# Designing a nanobody against a Bacillus DUF1878 family protein

The target is a DUF1878 family protein from Bacillus, possibly a single domain of it: METIEKRIERLEYYQKLMLELVDLESWPLHHLVMKRKLSEEEVEELFYLCEELTVEYKNQKAEGFVGFTPLLQDFIGRLNEKLSPLETIEALHKEQLYQPLMLILKHTIIEQHSKSS

The starting binder is a nanobody, numbered sequentially along its chain: EVQLVESGGGLVQPGGSLRLSCAASGFTFSRANMSWVRQAPGKGLEWVSYIIGSFSFKNYADSVKGRFTISRDNSKNTLYLQMNSLRAEDTASYYCARNGGDGFDADVWGQGTLVTVSS

Modelled complex:
Amino acid sequence: METIEKRIERLEYYQKLMLELVDLESWPLHHLVMKRKLSEEEVEELFYLCEELTVEYKNQKAEGFVGFTPLLQDFIGRLNEKLSPLETIEALHKEQLYQPLMLILKHTIIEQHSKSS
Amino acid sequence: EVQLVESGGGLVQPGGSLRLSCAASGFTFSRANMSWVRQAPGKGLEWVSYIIGSFSFKNYADSVKGRFTISRDNSKNTLYLQMNSLRAEDTASYYCARNGGDGFDADVWGQGTLVTVSS
């Protein structure tokens, strides 16, 4: 009789085998989620955050804003602590999720770092 | 050719239920971000619900939360909207749409299906 622990071990082994068959470089957000052990609920929270900030970005852009440091700070401050901001931004962008937001956040990070003195 | 065809609209009493279907073809449905958008008579477009294909993430407009459920069946290339506890203000043409990368801007639209909620 298979115990629950043995079933989990078998399923984890199957997962390992399947990951060896997948090109994870093409799926950096999926890889990041598994690597950082995010639950489905934590992934949903990430998408809620991105959706909210996408709406805010579009509103600010329509109002003529040209700098988005507060938007970036909001993203960083609300992002799950398991996730690195730049790595997450790049992963979302590469999987074509929330791209306008991800591009402006990445640009803001780069601009902020190059102007640090 | 990319196509979206909605069905399931009709006349229903307040408090009733309907299930809308959207048959998709001509693209990789399982990876597509999809939405339902509605237009009440004489009004602009209102986003209703949205699903991220690769993660099955779902979100809803505040006006429909708890009453409507978006779902998809990738084996049938079909998007669904289950509408419960319908109200007169839900009367609208309902459109299935494929979204671009931001979750709100659609690049492909269906023809729409009319839902009328009236006693």

All structures and binding outcomes here come from computation, and none is measured.

Design 1. With p.Tyr50Phe and p.Phe55Gly, both in CDR2, the binder is predicted to bind far worse than the starting sequence, our first reference. No reliable pose emerges. Binder Tyr50 only grazes the target, whereas Phe55 lies against target Leu29, His30, Val33, Val43, Phe47 and Leu97. Emptying that largely hydrophobic patch is the likelier cause, though the edits are not separated.

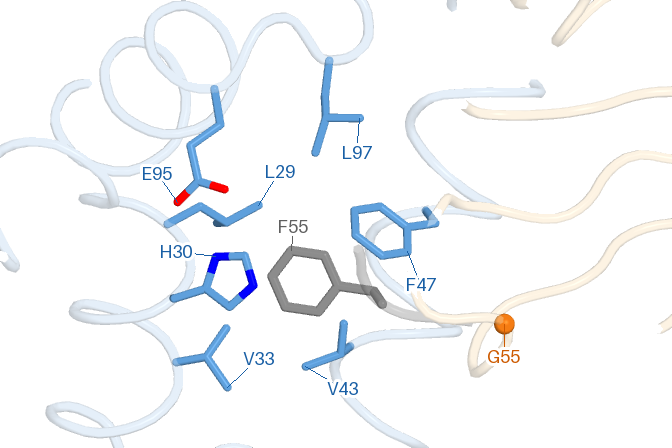
The p.Phe55Gly edit is overlaid on the earlier pose near target Leu29, His30, Val33 and Phe47, with old side chains gray, new ones orange and target residues blue. Dashes in these pictures mark polar contacts in a single prediction; the text goes by what most predictions agree on, which may be fewer bonds.

Design 2. Predicted affinity decreases after p.Phe57Thr in CDR2 and p.Asp102Trp in CDR3. In the reference, binder Phe57 rests on target Glu44, Phe47 and Tyr48, while Asp102 touches Pro100 and forms a salt bridge with Lys58. The variant cannot be placed confidently, so the lost ring, lost charge and added bulk all remain suspects.

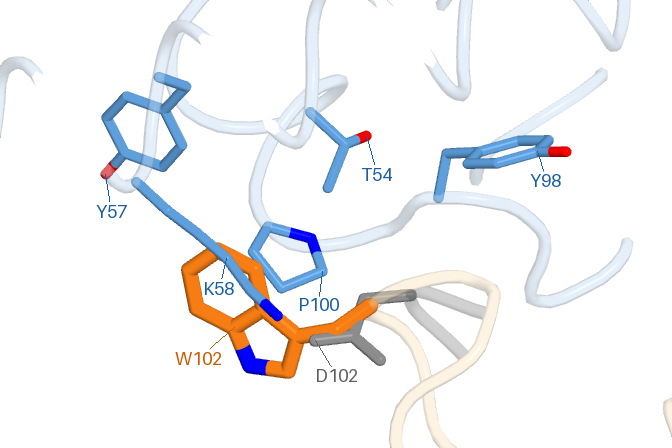
The p.Asp102Trp edit is shown with target Thr54, Lys58, Tyr98 and Pro100.

Design 3. The edits are p.Arg31Gly in CDR1 and p.Asn59Ser in CDR2, and modelled binding improves greatly. Binder position 31 gives up its contact with target Trp27, and Ser59 keeps the hydrogen bond to Glu51. Binder Phe104 leaves Glu51, while Tyr50 gains hydrogen bonds to target Glu51 and Tyr98. The smaller serine may let Tyr50 settle, but neither edit is tested alone. This becomes the reference.

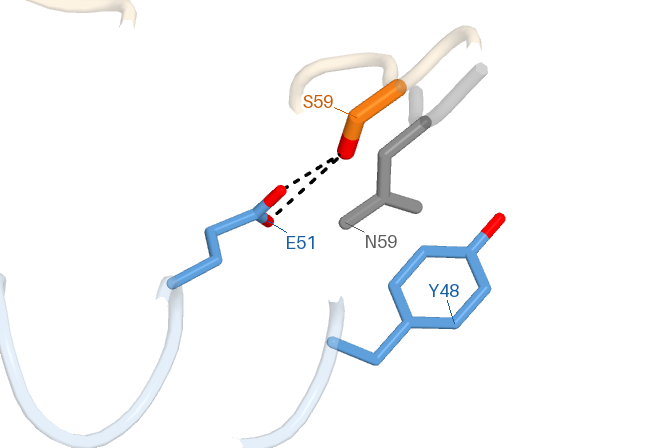
The p.Asn59Ser edit is shown with target Tyr48 and Glu51.

Design 4. The p.Phe55Met variant is predicted to bind far worse. The binder's phenylalanine reaches target Leu29, His30, Val33, Val43 and Phe47, but methionine keeps only His30 and Phe47. This single edit suggests that hydrophobicity is not enough: the patch seems to need the breadth of a ring. The reference stands.

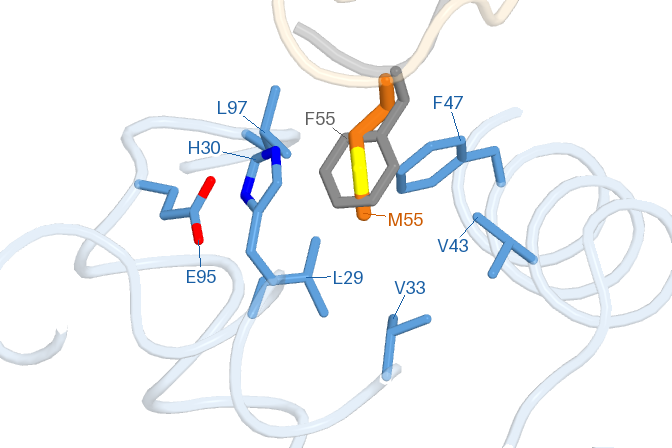
The p.Phe55Met edit is shown with target Leu29, His30, Val33, Val43 and Phe47.

Design 5. Following p.Asn33Thr in CDR1 and p.Asp102Leu, computed affinity increases. Binder position 33 stays marginal, brushing target Leu97. Leu102 trades the salt bridge with target Lys58 for packing on Glu51 and Thr54, and binder Phe104 now meets Lys58. Exposed salt bridges often contribute little, so covering the helix may be worth more, although Thr33 could share the credit. Both edits are carried forward.

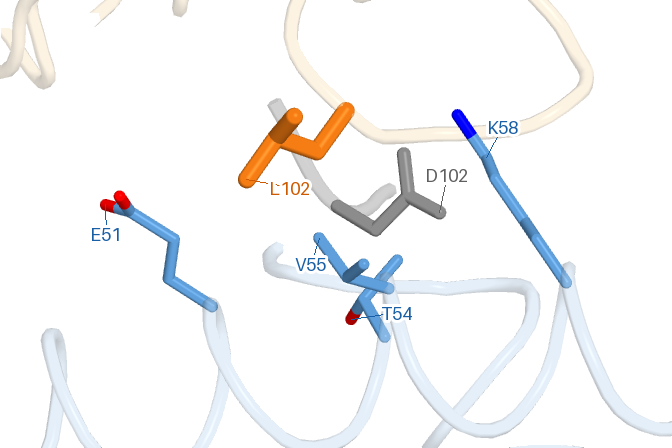
The p.Asp102Leu edit is shown with target Glu51, Thr54, Val55 and Lys58, with the old binder overlaid on the new pose.

Design 6. Here the edits are p.Tyr50His and, in CDR3, p.Gly103Leu, and predicted binding holds about level. Binder His50 still hydrogen-bonds to target Glu51 but loses Tyr98. Leu103 adds packing on target Thr54, Lys58 and Pro100, as binder Phe104 releases Lys58. A gain may offset a loss, or both edits may be nearly neutral. Neither is kept.

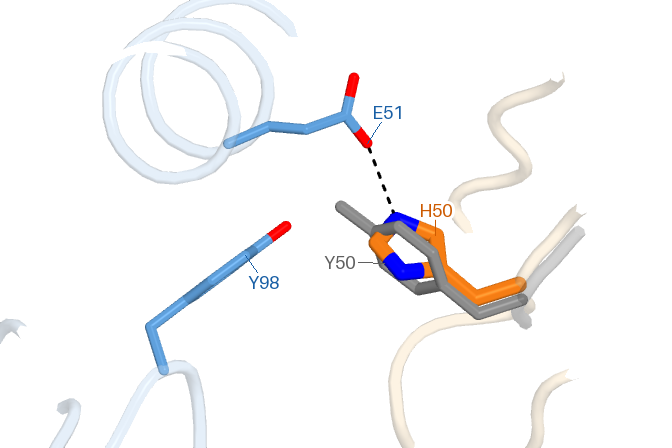
The p.Tyr50His edit is shown with target Glu51 and Tyr98.

Design 7. For the p.Tyr50Glu variant, the modelled interface is much weaker. The binder's tyrosine packs against and hydrogen-bonds to both target Glu51 and Tyr98, whereas glutamate merely skims Tyr98. Binder Phe104 also loses Lys58. Unlike tyrosine or histidine, a carboxylate cannot normally donate a hydrogen bond to Glu51, and it probably repels it.

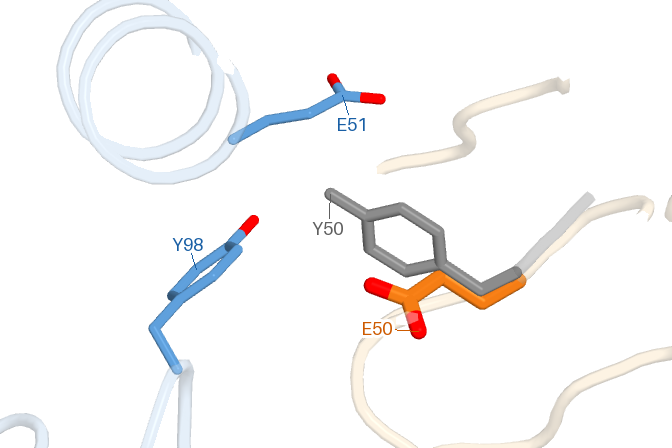
The p.Tyr50Glu edit is shown with target Glu51 and Tyr98.

Design 8. Predicted affinity is roughly maintained after p.Phe104Tyr in CDR3. The binder's ring exchanges target Lys58 for Tyr98 and stays on Pro100. The added hydroxyl makes no evident hydrogen bond, which may be why nothing is gained. The reference keeps Phe104.

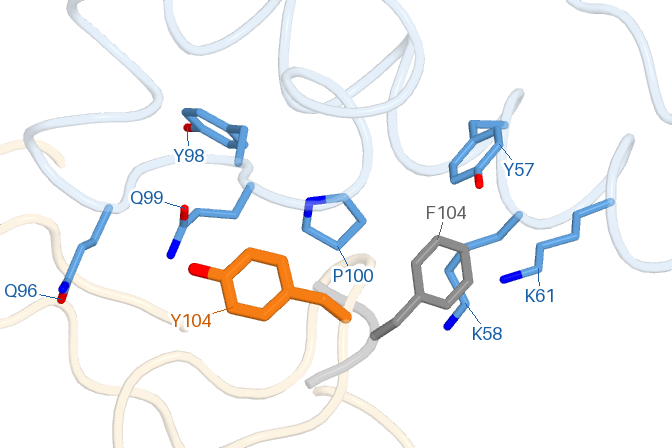
The p.Phe104Tyr edit is shown with target Lys58, Tyr98 and Pro100.

Design 9. With p.Ile52Lys and p.Phe57Asn, both in CDR2, computed binding worsens sharply, and no dependable pose is found. Binder Ile52 ordinarily sits on target Phe47, Leu97 and Tyr98, and Phe57 also covers Phe47. Putting a charge among nonpolar side chains and replacing a ring with a small amide could each be costly.

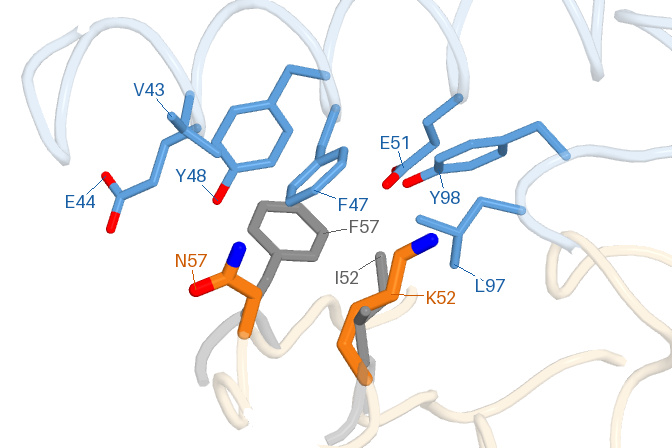
The p.Ile52Lys and p.Phe57Asn edits are overlaid on the earlier pose near target Phe47, Tyr48, Leu97 and Tyr98.

Design 10. The p.Leu102Phe variant is expected to bind worse. Binder Phe102 meets the same target residues as leucine, Glu51 and Thr54. Elsewhere, binder Phe57 gains Glu51 and Phe104 loses Lys58, but that loss also occurs without penalty in designs 6 and 8. The contacts do not explain the decline; the rigid ring may simply fit less well.

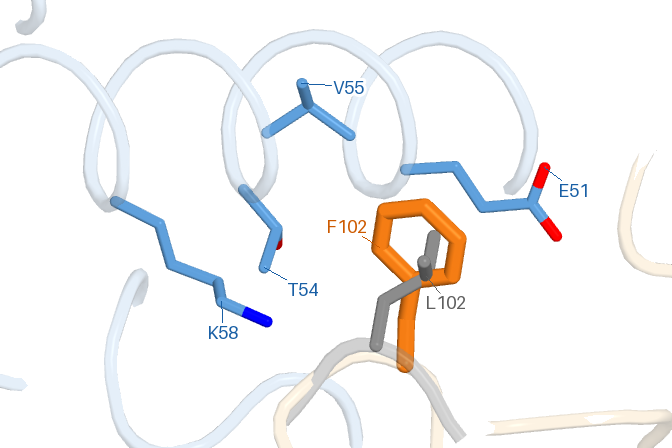
The p.Leu102Phe edit is shown with target Glu51, Thr54, Val55 and Lys58.

Design 11. After p.Phe57Tyr and p.Leu102Ile, modelled affinity stays about the same. Binder Tyr57 keeps target Glu44 and Phe47, loses Tyr48 and hydrogen-bonds to Glu51. Ile102 lies on target Glu51, Val55 and Lys58, while binder Phe104 moves from Lys58 to Leu97 and Tyr98. Preserving one aromatic and one branched aliphatic side chain appears tolerable, but the reference is unchanged.

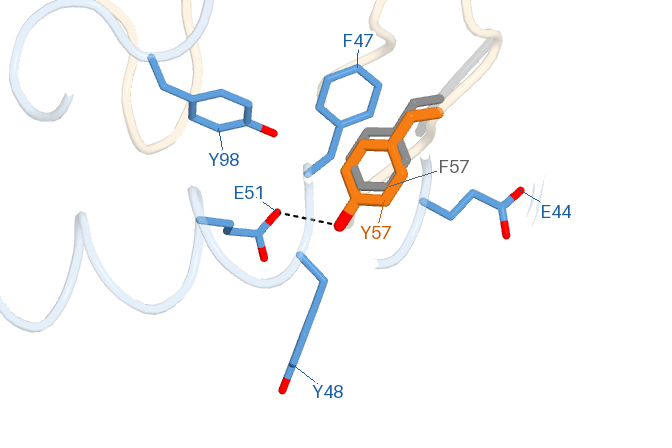
The p.Phe57Tyr edit is shown with target Glu44, Phe47, Tyr48 and Glu51.

Design 12. The edits are p.Ser54Thr and p.Phe57Val in CDR2, and predicted binding falls steeply. Binder Ser54 hardly contacts target His30, whereas Thr54 hydrogen-bonds to it and touches Trp27. Val57 keeps target Glu44 and Phe47 and exchanges Tyr48 for Val43. However, the pose shifts: binder Tyr50 and Ile52 both lose their packing on Tyr98, and Phe104 leaves Lys58. Whichever edit drives the shift, new local contacts apparently fail to repay it.

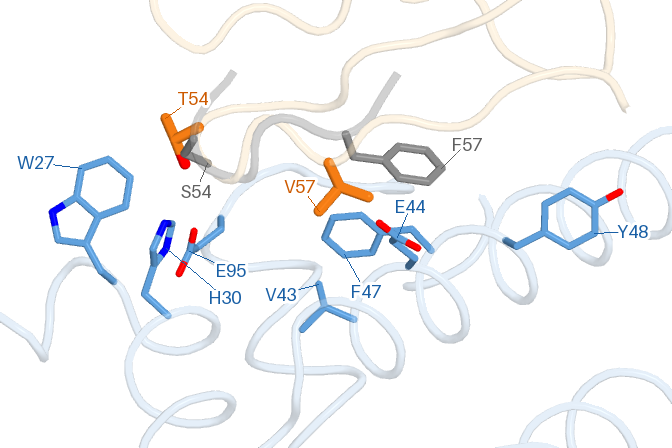
The p.Phe57Val and p.Ser54Thr edits are shown with target Trp27, His30, Val43, Phe47 and Tyr48.

Design 13. The variant carrying p.Tyr50Val and p.Ser59Asp is computed to bind far worse. Binder Val50 scarcely reaches target Glu51 and loses Tyr98. Asp59 packs on target Tyr48 and Glu51, but replaces serine's hydrogen bond with a negative charge close to that glutamate. Both positions thus stop hydrogen-bonding to Glu51, and repulsion probably adds to the cost.

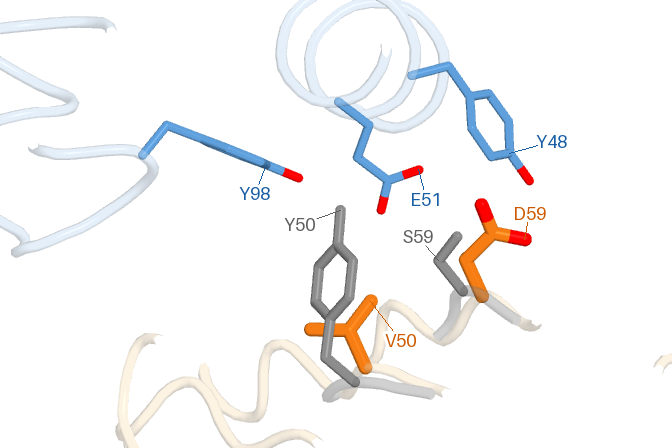
The p.Ser59Asp and p.Tyr50Val edits are shown with target Tyr48, Glu51 and Tyr98.

Design 14. Predicted affinity increases with p.Gly31Gln. The binder's glycine has no lasting contact, whereas glutamine lies against target Trp27, and binder framework residue Trp47 gains contact with Glu51. The original Arg31 also reached Trp27, so glutamine may help by restoring that packing without a charge. This becomes the reference.

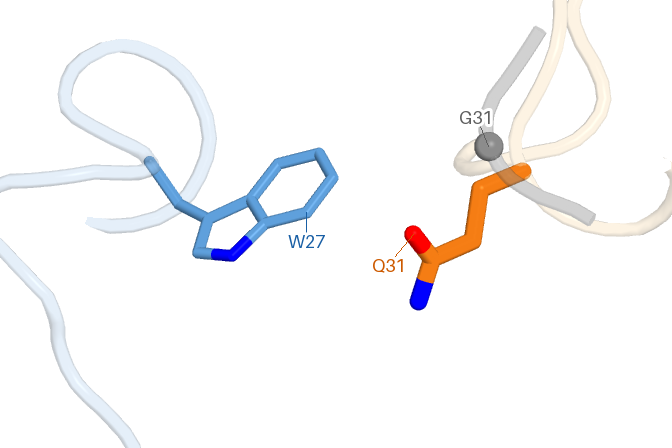
The p.Gly31Gln edit is shown with target Trp27.

Design 15. With p.Leu102Asp and p.Phe104Tyr, modelled binding worsens greatly. Binder Asp102 regains the salt bridge with target Lys58 and touches Thr54 and Tyr98, but leaves Glu51. Tyr104 moves from Lys58 to Thr54 and Val55. Binder Gly101 gains a backbone hydrogen bond to Tyr98, while Trp47 loses Glu51 and Asn99 loses its hydrogen bond to Gln96. Since Tyr104 alone is about neutral on the earlier reference in design 8, aspartate is the likelier cause.

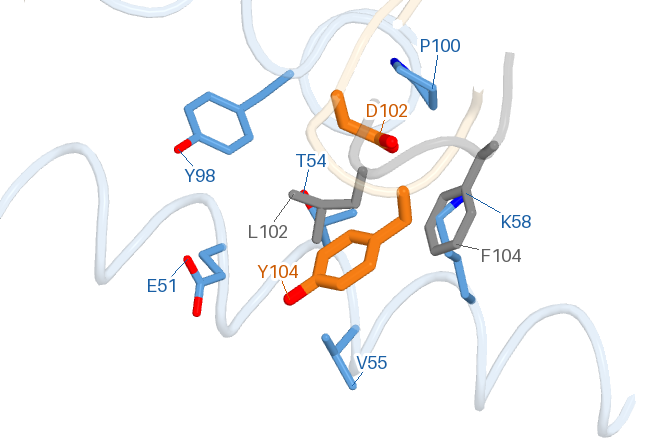
The p.Leu102Asp and p.Phe104Tyr edits are shown with target Glu51, Thr54, Val55, Lys58 and Tyr98.

Design 16. For the p.Ser54Leu and p.Phe55Arg variant, the predicted interface is far weaker, with no trustworthy pose. In the reference, binder Ser54 makes a backbone hydrogen bond to target His30, and Phe55 fills the adjoining hydrophobic patch. Arginine probably suits that patch poorly, in keeping with design 4, although Leu54 may contribute.

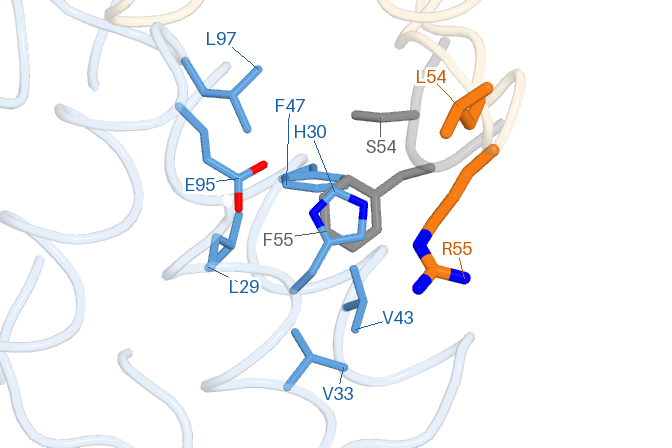
The p.Phe55Arg and p.Ser54Leu edits are overlaid on the earlier pose near target Leu29, His30, Val33 and Phe47.

The best overall is design 14, which carries p.Arg31Gln, p.Asn33Thr, p.Asn59Ser and p.Asp102Leu relative to the start. Its interface is modelled confidently, and it is predicted to bind far better than the starting binder.

Its sequence is: EVQLVESGGGLVQPGGSLRLSCAASGFTFSQATMSWVRQAPGKGLEWVSYIIGSFSFKSYADSVKGRFTISRDNSKNTLYLQMNSLRAEDTASYYCARNGGLGFDADVWGQGTLVTVSS

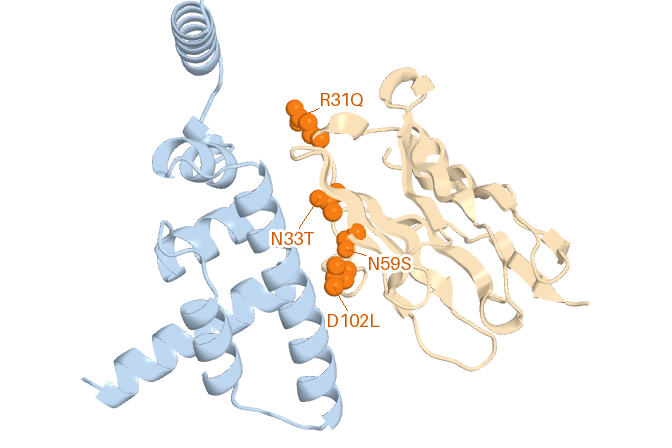
The final complex is shown with the target pale blue, the binder pale orange and side chains that differ from the start as orange spheres.

For this target, the predictions favor a hydrophobic CDR2 gathered around target Phe47, with phenylalanine at binder position 55, isoleucine at 52 and an aromatic ring at 57. The evidence is firmest at 55, where even methionine is costly. Target Glu51 is best met by neutral hydrogen-bond donors, namely binder Tyr50, which also engages Tyr98, and Ser59. At binder position 102, a branched aliphatic side chain on the target helix is preferred, while 104 accepts phenylalanine or tyrosine. Glutamine at 31 adds useful packing on target Trp27.

The predictions argue against acidic side chains near target Glu51, charged or smaller replacements in the hydrophobic CDR2 cluster, and large rings at binder position 102. They also discourage trading that position's packing for a salt bridge with target Lys58.